Antibody variants against a cupin type-2 domain-containing protein

The target is a cupin type-2 domain-containing protein from Gammaproteobacteria, or possibly one domain of it. Its sequence is: MFNYTLYENLLEEIEIPRVGITSRPLYQGDKVRAVIFGFAENEEMTEHTASSPAIVQVLEGECIFTFDQEPRTMTPGSWAIMDAKMPHSIQATKPLKFLLHLLKDNQ

The site combines a largely hydrophobic patch of strands with neighboring loops rich in polar and charged residues. The binder is an antibody Fv, with these starting heavy and light chains: VH: QVQLVQSGAEVKKPGSSVKVSCKASGYIFIHSEYSWVRQAPGQGLEYLGYIFQEIFDENYNEKFKGRVTITADKSTSTAYMELSSLRSEDTAVYYCAREHNVGRKKKPEQVWGQGTMVTVSS VL: DVVMTQSPLSLPVTLGQPASISCRSSQSLQDPKGISYLNWFQQRPGQSPRRLIYKASERASGVPDRFSGSGSGTDFTLKISRVEAEDVGVYYCMQDRALPYTFGQGTKLEIK

Backbone model:
Amino acid sequence: MFNYTLYENLLEEIEIPRVGITSRPLYQGDKVRAVIFGFAENEEMTEHTASSPAIVQVLEGECIFTFDQEPRTMTPGSWAIMDAKMPHSIQATKPLKFLLHLLKDNQ
Amino acid sequence: QVQLVQSGAEVKKPGSSVKVSCKASGYIFIHSEYSWVRQAPGQGLEYLGYIFQEIFDENYNEKFKGRVTITADKSTSTAYMELSSLRSEDTAVYYCAREHNVGRKKKPEQVWGQGTMVTVSS
Amino acid sequence: DVVMTQSPLSLPVTLGQPASISCRSSQSLQDPKGISYLNWFQQRPGQSPRRLIYKASERASGVPDRFSGSGSGTDFTLKISRVEAEDVGVYYCMQDRALPYTFGQGTKLEIK
Repeated sequence: MFNYTLYENLLEEIEIPRVGITSRPLYQGDKVRAVIFGFAENEEMTEHTASSPAIVQVLEGECIFTFDQEPRTMTPGSWAIMDAKMPHSIQATKPLKFLLHLLKDNQ
Repeated sequence: QVQLVQSGAEVKKPGSSVKVSCKASGYIFIHSEYSWVRQAPGQGLEYLGYIFQEIFDENYNEKFKGRVTITADKSTSTAYMELSSLRSEDTAVYYCAREHNVGRKKKPEQVWGQGTMVTVSS
Repeated sequence: DVVMTQSPLSLPVTLGQPASISCRSSQSLQDPKGISYLNWFQQRPGQSPRRLIYKASERASGVPDRFSGSGSGTDFTLKISRVEAEDVGVYYCMQDRALPYTFGQGTKLEIK
């Protein structure tokens, strides 16, 4: 039996908070997980690493995404893939909706 | 200046469960991965799994399939590890660890809790 | 699971002399960019583990420069250029390339 999960408009799946950062899981599969984020303007997810490789993309707004000390401006349509354990940070320069996919190796 | 303080030692009977807490204090970054490792008496280290709650990323060592649950509560900066269906082989010191990166030019630092002895005996 | 094998398992050393510990993995720890995901930990008697080296050769914050790591792929070495009394403890290699992450058996370093 074949299954699918559909979100017809991802922008509707999260509201940007007045302050802070919010997130919501969209899909939790064995090989992939999807999470959507809302950042209020000027909010930052400070430098960290994650154990899973990740695909990141901006759906709405604007951020500075720093990839291992290399800052890059990301806007709607920007897409990147990161190796596991790469240090990175995200600072919203405008109210931001941001999509994350985690790539699970041994699941 | 980050410190991880774990809950106190526990003595448990076989078949029961234990939940160990790990509270972060001091200068804390709000986004971090917690890992759990155990060490049986006189033995080496064994990885249990990790959680990064803010990005919904977690993984568990399949050796403990169905028996281990790792959770986190970012409002209290506390991680938890629960191990169910305890056996005498689960007697060990249980450690939590957290990544701690401070600024762009600082080398990464990993902080460890003091350990929690869990003894499983009849 | 990736098996990590350390040698020696016991290492008596004279103060001020060098020490060397070997670690071998059952599969390559190297990613496509050439980075080897091998860590070294120190556990002093009665204390929690402490990470000394990550990415095979990078010292963690606050680790003295007498500790160095080398190697890539499957063969790795931790060296202490001049052993001090505070270096007594057990040393573990650990891979974080493939889940589940795994440790070597440990090498007990003692002052003779």

Numbering is sequential along each chain and follows no antibody scheme. All structures and effects here come from computational prediction, with nothing measured in a lab. Each trial mutates the incumbent, the best design so far, and is judged against it.

Trial 1 combines heavy Phe52→Ser and Asp57→Ser, both in CDR-H2. Phe52 rests against target Met45 and His48, while Asp57 hydrogen-bonds to target Ser52, touches Leu102 and forms a salt bridge with Lys104. The pair is predicted to weaken binding greatly. No reliable pose emerges, so the loss of both packing and charge pairing is only a plausible explanation.

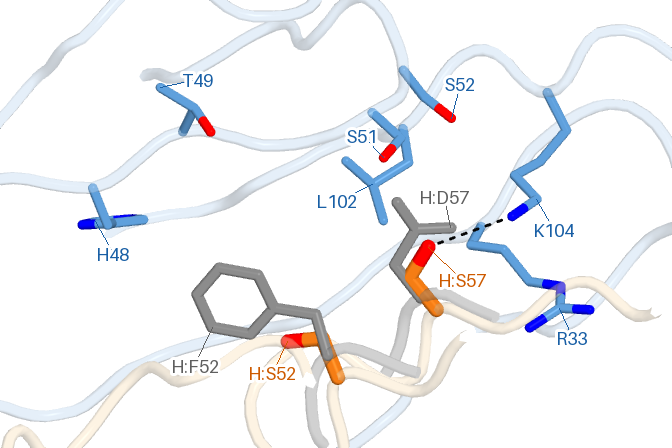
Heavy Phe52→Ser and Asp57→Ser near target His48, Ser52 and Lys104, with old side chains gray, new ones orange and target residues blue. Only one of the repeated predictions is pictured each time, with dashes for its possible hydrogen bonds; some don't hold up in repeat predictions, and the text doesn't count them.

Trial 2 makes heavy Phe56→His and light Tyr37→Ser. Phe56 lies across target Ser23, Arg24, Pro25 and Val35, and Tyr37, in CDR-L1, leans on target Lys85. Together they are predicted to be harmful. His56 retains target Pro25 and Val35 and makes a backbone hydrogen bond to Arg33, but Ser37 finds no lasting partner. Reduced aromatic packing at either position could be responsible.

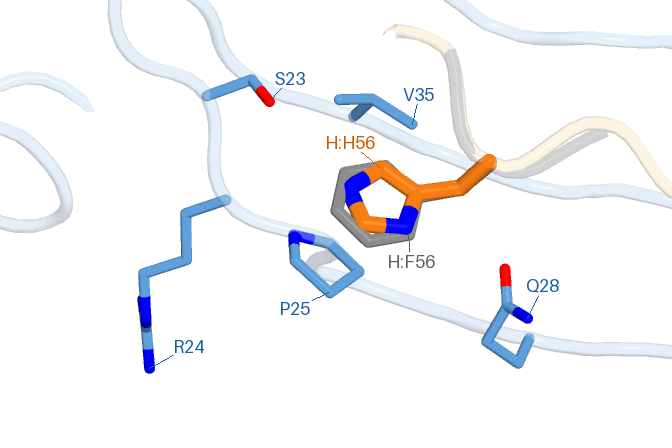
Heavy Phe56→His beside target Ser23, Arg24, Pro25 and Val35.

Trial 3 pairs heavy Phe56→His with heavy Asp57→Ile, replacing the ring on target Pro25 and Val35 and the acid facing target Lys104. Binding is predicted to weaken sharply, and the complex is too uncertain to assign contacts. Isoleucine cannot form the salt bridge, which may account for part of the loss.

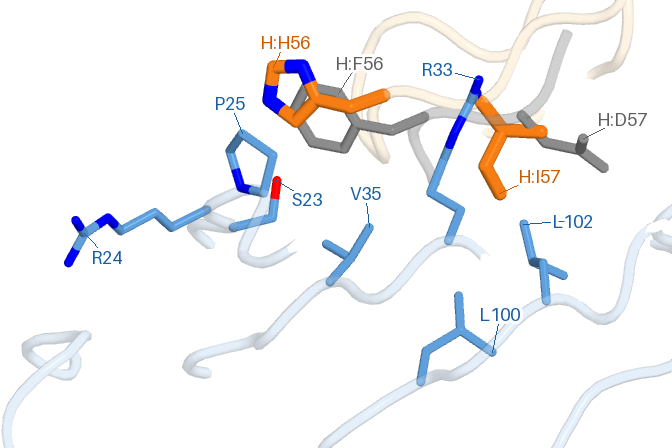
Heavy Phe56→His and Asp57→Ile with target Pro25, Arg33, Val35 and Leu102.

Trial 4 tests heavy Glu33→Thr alongside heavy Phe52→Ser. Glu33, in CDR-H1, hydrogen-bonds to target Ser51, and Phe52 covers target Met45 and His48. The combination is predicted to be harmful, leaving the starting design as the incumbent. With no trustworthy placement of the antibody, contacts cannot explain the result.

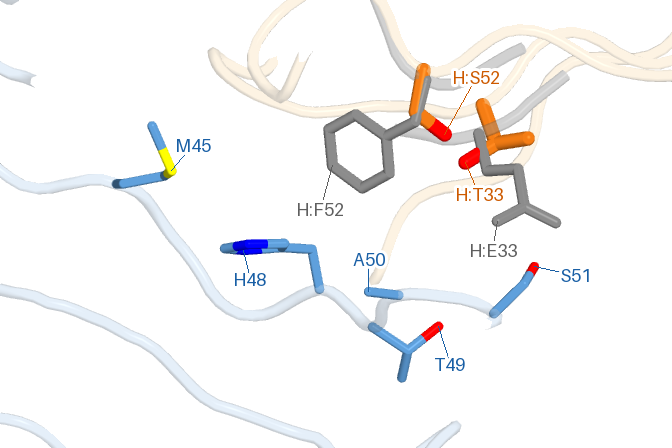
Heavy Glu33→Thr and Phe52→Ser near target Met45, His48 and Ser51.

Trial 5 introduces heavy Ile55→Tyr and light Asp31→Phe. Ile55 sits on target Phe37, Leu100 and Leu102, while Asp31, in CDR-L1, lies near the like-charged target Asp83. The pair is predicted to strengthen binding, and both mutations are carried forward. In a shifted pose, Tyr55 contacts target Phe37, Met45, Ala50 and Leu100 and hydrogen-bonds to His48 and His88. Light Phe31 settles against target Lys85, Met86 and Pro87. Added packing and relief of charge repulsion are both plausible causes, and this trial cannot apportion the credit.

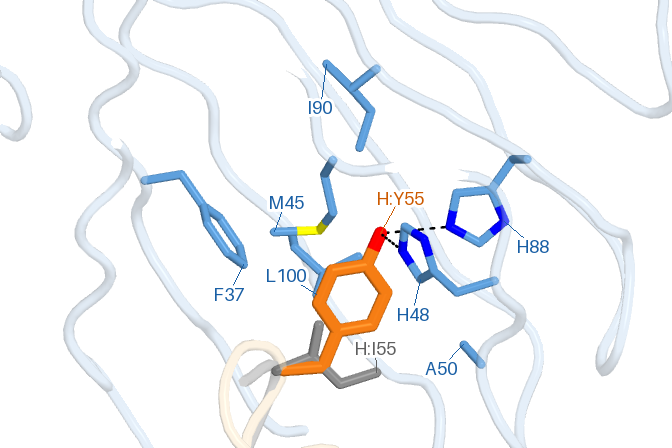
Heavy Ile55→Tyr among target Phe37, Met45, His48 and His88.

Trial 6 makes heavy Asp57→Ala alone. In the incumbent, the aspartate hydrogen-bonds to the side chain and backbone of target Ser51, touches Leu102 and pairs with Lys104. This mutation is predicted to be very harmful. Alanine only grazes target Arg33 and Leu102, the pose moves, and light Phe31 loses some of its packing. The carboxylate probably anchors CDR-H2 between the target's serine and lysine, which would also fit the large losses in trials 1 and 3.

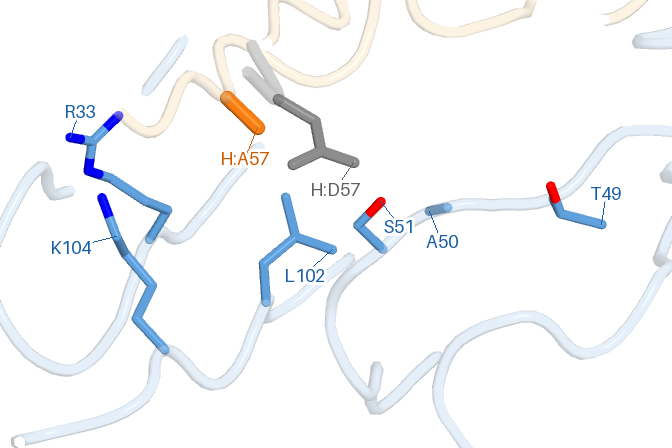
Heavy Asp57→Ala beside target Arg33, Ser51, Leu102 and Lys104.

In trial 7, heavy Glu54→Leu replaces a residue that touches target Met45 and hydrogen-bonds through its backbone to target Ser23. The mutation is predicted to be helpful and joins the incumbent. Leucine keeps both contacts and adds packing against target Ile21, Thr22 and Phe37. Heavy His31 and Asn101 also gain hydrogen bonds to the target backbone at Ile21 and Thr46, respectively. A nonpolar side chain likely suits this greasy patch better than an acid, which is costly to remove from water.

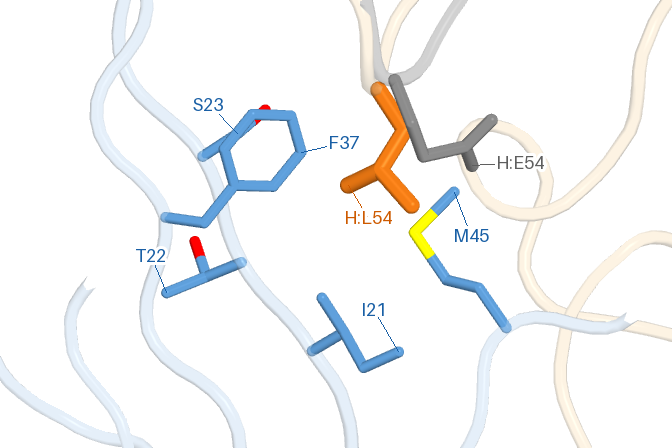
Heavy Glu54→Leu with target Ile21, Thr22, Phe37 and Met45.

Trial 8 applies the reversion heavy Tyr55→Ile. The tyrosine lies among target Phe37, Met45, Ala50 and Leu100, with hydrogen bonds to His48 and His88. The change is predicted to be harmless but brings no clear gain, so Tyr55 stays. Isoleucine reaches only target Phe37 and Met45, suggesting that hydrophobic filling suffices here. It also hints that light Phe31 mattered more in trial 5, although the background has since changed.

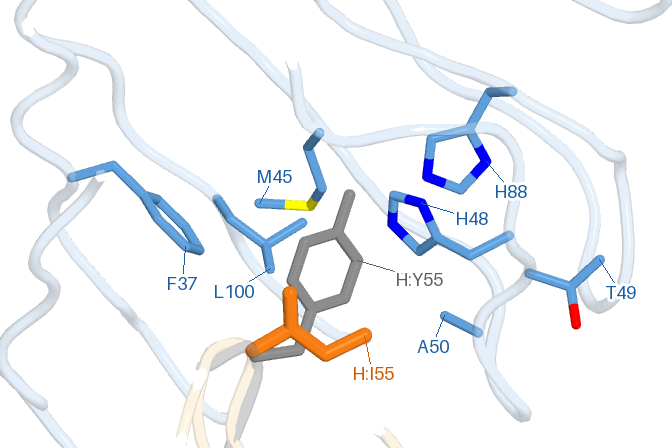
Heavy Tyr55→Ile among target Phe37, Met45, His48 and His88.

Trial 9 tests heavy Tyr50→Trp, where the tyrosine hydrogen-bonds to the backbone of target Ser51. Predicted binding is about the same, and the incumbent stands. Tryptophan rests against that serine instead, so packing may make up for the missing hydrogen bond.

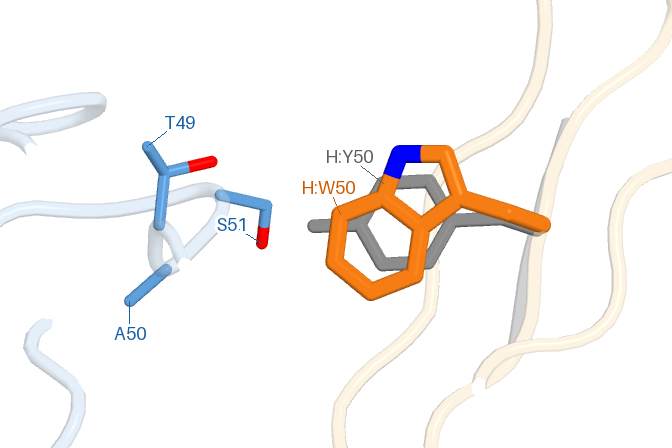
Heavy Tyr50→Trp next to target Thr49, Ala50 and Ser51.

Trial 10 takes heavy Phe52→Ser by itself, at the ring that contacts target Met45 and His48. It is predicted to weaken binding. Serine makes no consistent contact, and heavy His31 and Leu54 both lose their hold on target Ile21. Nonpolar bulk here seems to help seat neighboring residues, and its absence probably contributes to trials 1 and 4.

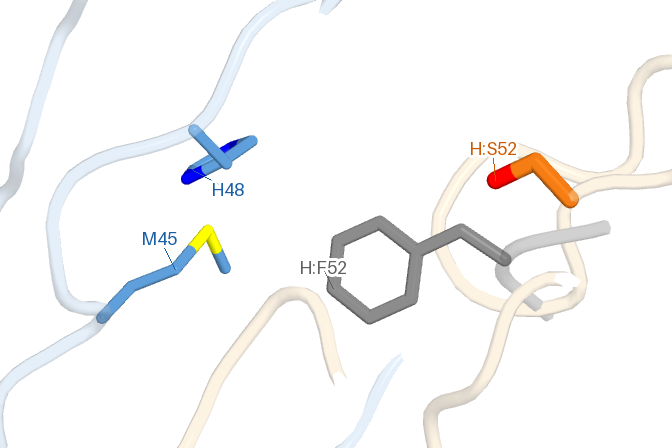
Heavy Phe52→Ser beside target Met45 and His48.

Trial 11 combines heavy His31→Gln with light Leu99→Glu. His31 hydrogen-bonds to the backbone of target Ile21, and Leu99, in CDR-L3, lies against target Ser51 and Lys85. These mutations are predicted to be harmful together. Both new residues only brush the old partners, and the salt bridge from heavy Arg104 to target Glu44 disappears. The new glutamate forms no salt bridge with target Lys85, so apparently nothing offsets the lost contacts.

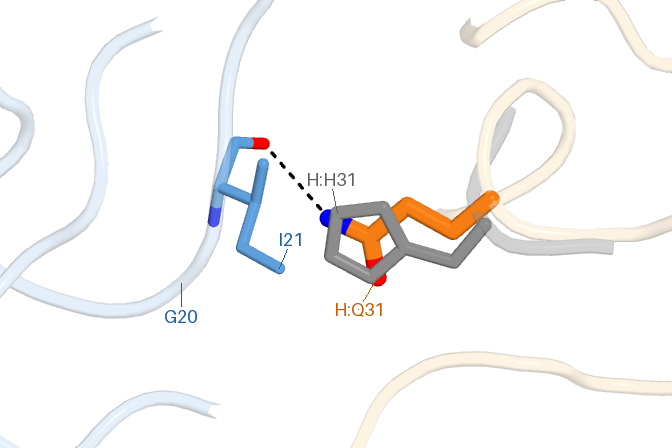
Heavy His31→Gln near target Gly20 and Ile21.

Trial 12 makes heavy Tyr50→Leu and Leu54→Lys. Tyr50 bonds to the backbone of target Ser51, while Leu54 covers target Ile21, Thr22, Phe37 and Met45. The pair is predicted to weaken binding substantially. Leu50 scarcely reaches target Ser51. Lys54 keeps target Ser23 and Met45 and bonds to the backbone of Ile21, but gives up the other packing. A charge on this hydrophobic patch is a likely cost, consistent with trial 7, though the smaller residue at heavy position 50 may share the blame.

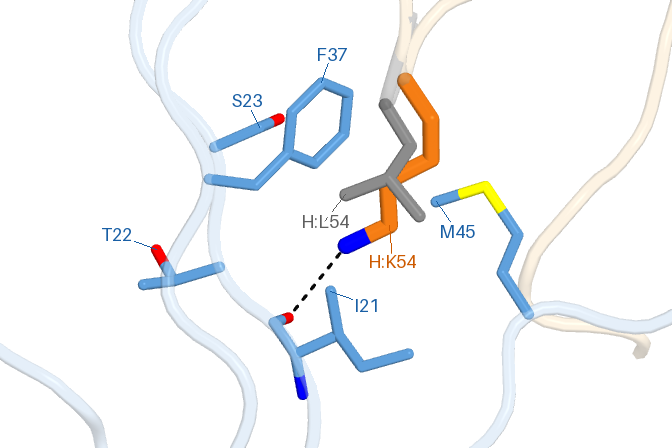
Heavy Leu54→Lys with target Ile21, Ser23, Phe37 and Met45.

Trial 13 swaps two side chains through heavy Phe52→Leu and Leu54→Phe. Both original residues touch target Met45, with Phe52 also on target His48 and Leu54 on target Ile21, Thr22 and Phe37. The exchange is predicted to be roughly neutral and is not kept. Leu52 now meets target Ala50, and Phe54 retains target Met45 and the backbone bond to Ser23. Keeping both positions hydrophobic may be enough, although the mutations could be compensating for each other.

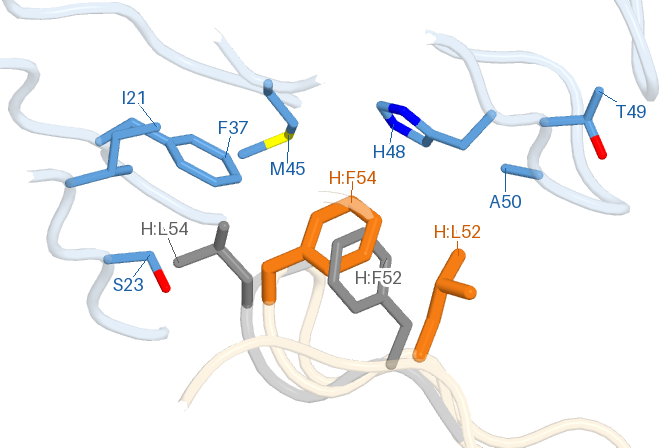
Heavy Phe52→Leu and Leu54→Phe near target Ser23, Met45, His48 and Ala50.

Trial 14 pairs heavy Phe56→Lys with heavy Asn101→Phe. Phe56 covers target Ser23 through Pro25 and Val35, and Asn101, in CDR-H3, hydrogen-bonds through its backbone to target Thr46. Binding is predicted to change little, so the incumbent remains. The pose shifts, with Lys56 still against target Pro25 and Val35 and Phe101 against target Glu47, His48, Thr49 and Pro87. Lysine's hydrocarbon stem may partly replace the ring, or the new packing may mask a loss.

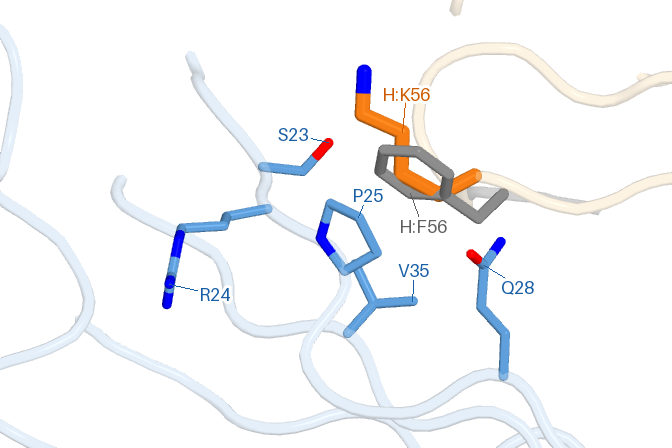
Heavy Phe56→Lys beside target Ser23, Arg24, Pro25 and Val35.

Trial 15 tests heavy Asn101→Lys with light Lys33→Ser. Asn101 holds target Thr46 through its backbone, while Lys33, in CDR-L1, lies along target Asp68 and Gln69 and forms a salt bridge with Glu70. The combination is predicted to strengthen binding, and both mutations are kept. Heavy Lys101 preserves the bonding to target Thr46, adds a hydrogen bond to the backbone of Glu47 and rests on His48. Light Ser33 trades the salt bridge for hydrogen bonds to target Asp68. A closer polar fit at either loop could explain the gain.

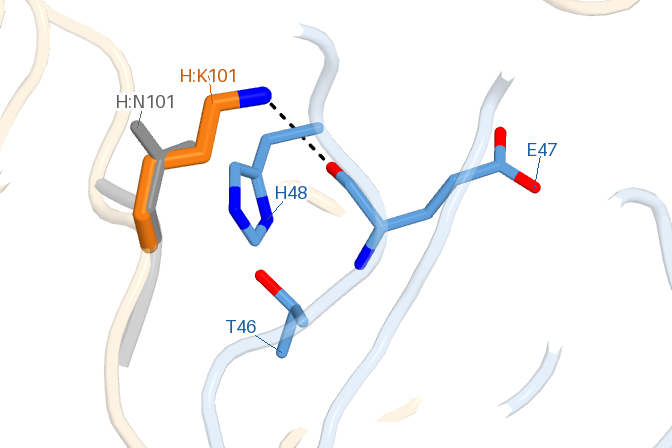
Heavy Asn101→Lys with target Thr46, Glu47 and His48.

The design from trial 15 is the best overall, carrying heavy Glu54→Leu, Ile55→Tyr and Asn101→Lys with light Asp31→Phe and Lys33→Ser. Its interface is modelled with confidence, and it is predicted to bind far better than the starting design. Its sequences are: VH: QVQLVQSGAEVKKPGSSVKVSCKASGYIFIHSEYSWVRQAPGQGLEYLGYIFQLYFDENYNEKFKGRVTITADKSTSTAYMELSSLRSEDTAVYYCAREHKVGRKKKPEQVWGQGTMVTVSS VL: DVVMTQSPLSLPVTLGQPASISCRSSQSLQFPSGISYLNWFQQRPGQSPRRLIYKASERASGVPDRFSGSGSGTDFTLKISRVEAEDVGVYYCMQDRALPYTFGQGTKLEIK

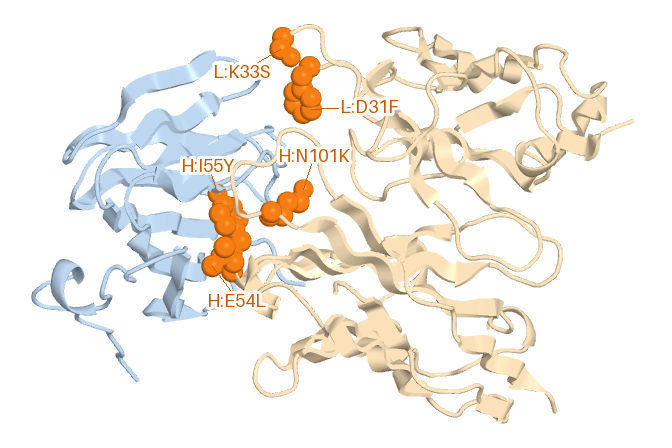
The whole final complex, with the target pale blue, the binder pale orange and side chains that differ from the start as orange spheres.

For this target, the predictions favor an interface centered on heavy CDR-H2. The clearest preferences are aspartate at heavy 57, facing target Ser51 and Lys104, and sizable hydrophobic residues at heavy 52 and 54, around target Met45. Heavy 55 accepts tyrosine or isoleucine against target Phe37, and heavy 50 accepts tyrosine or tryptophan. Phenylalanine is a reasonable default at heavy 56, though the need for a ring there is unsettled.

Around that core, the predictions favor light Phe31 on the target loop from Lys85 to Pro87, light Ser33 beside target Asp68, heavy Lys101 along target Thr46 to His48, and retention of heavy His31, light Tyr37 and light Leu99. These preferences rest on paired mutations and are less certain individually. The changes to avoid, as modelled, are removing the acid at heavy 57, shrinking heavy 52 to serine and placing a charged side chain at heavy 54.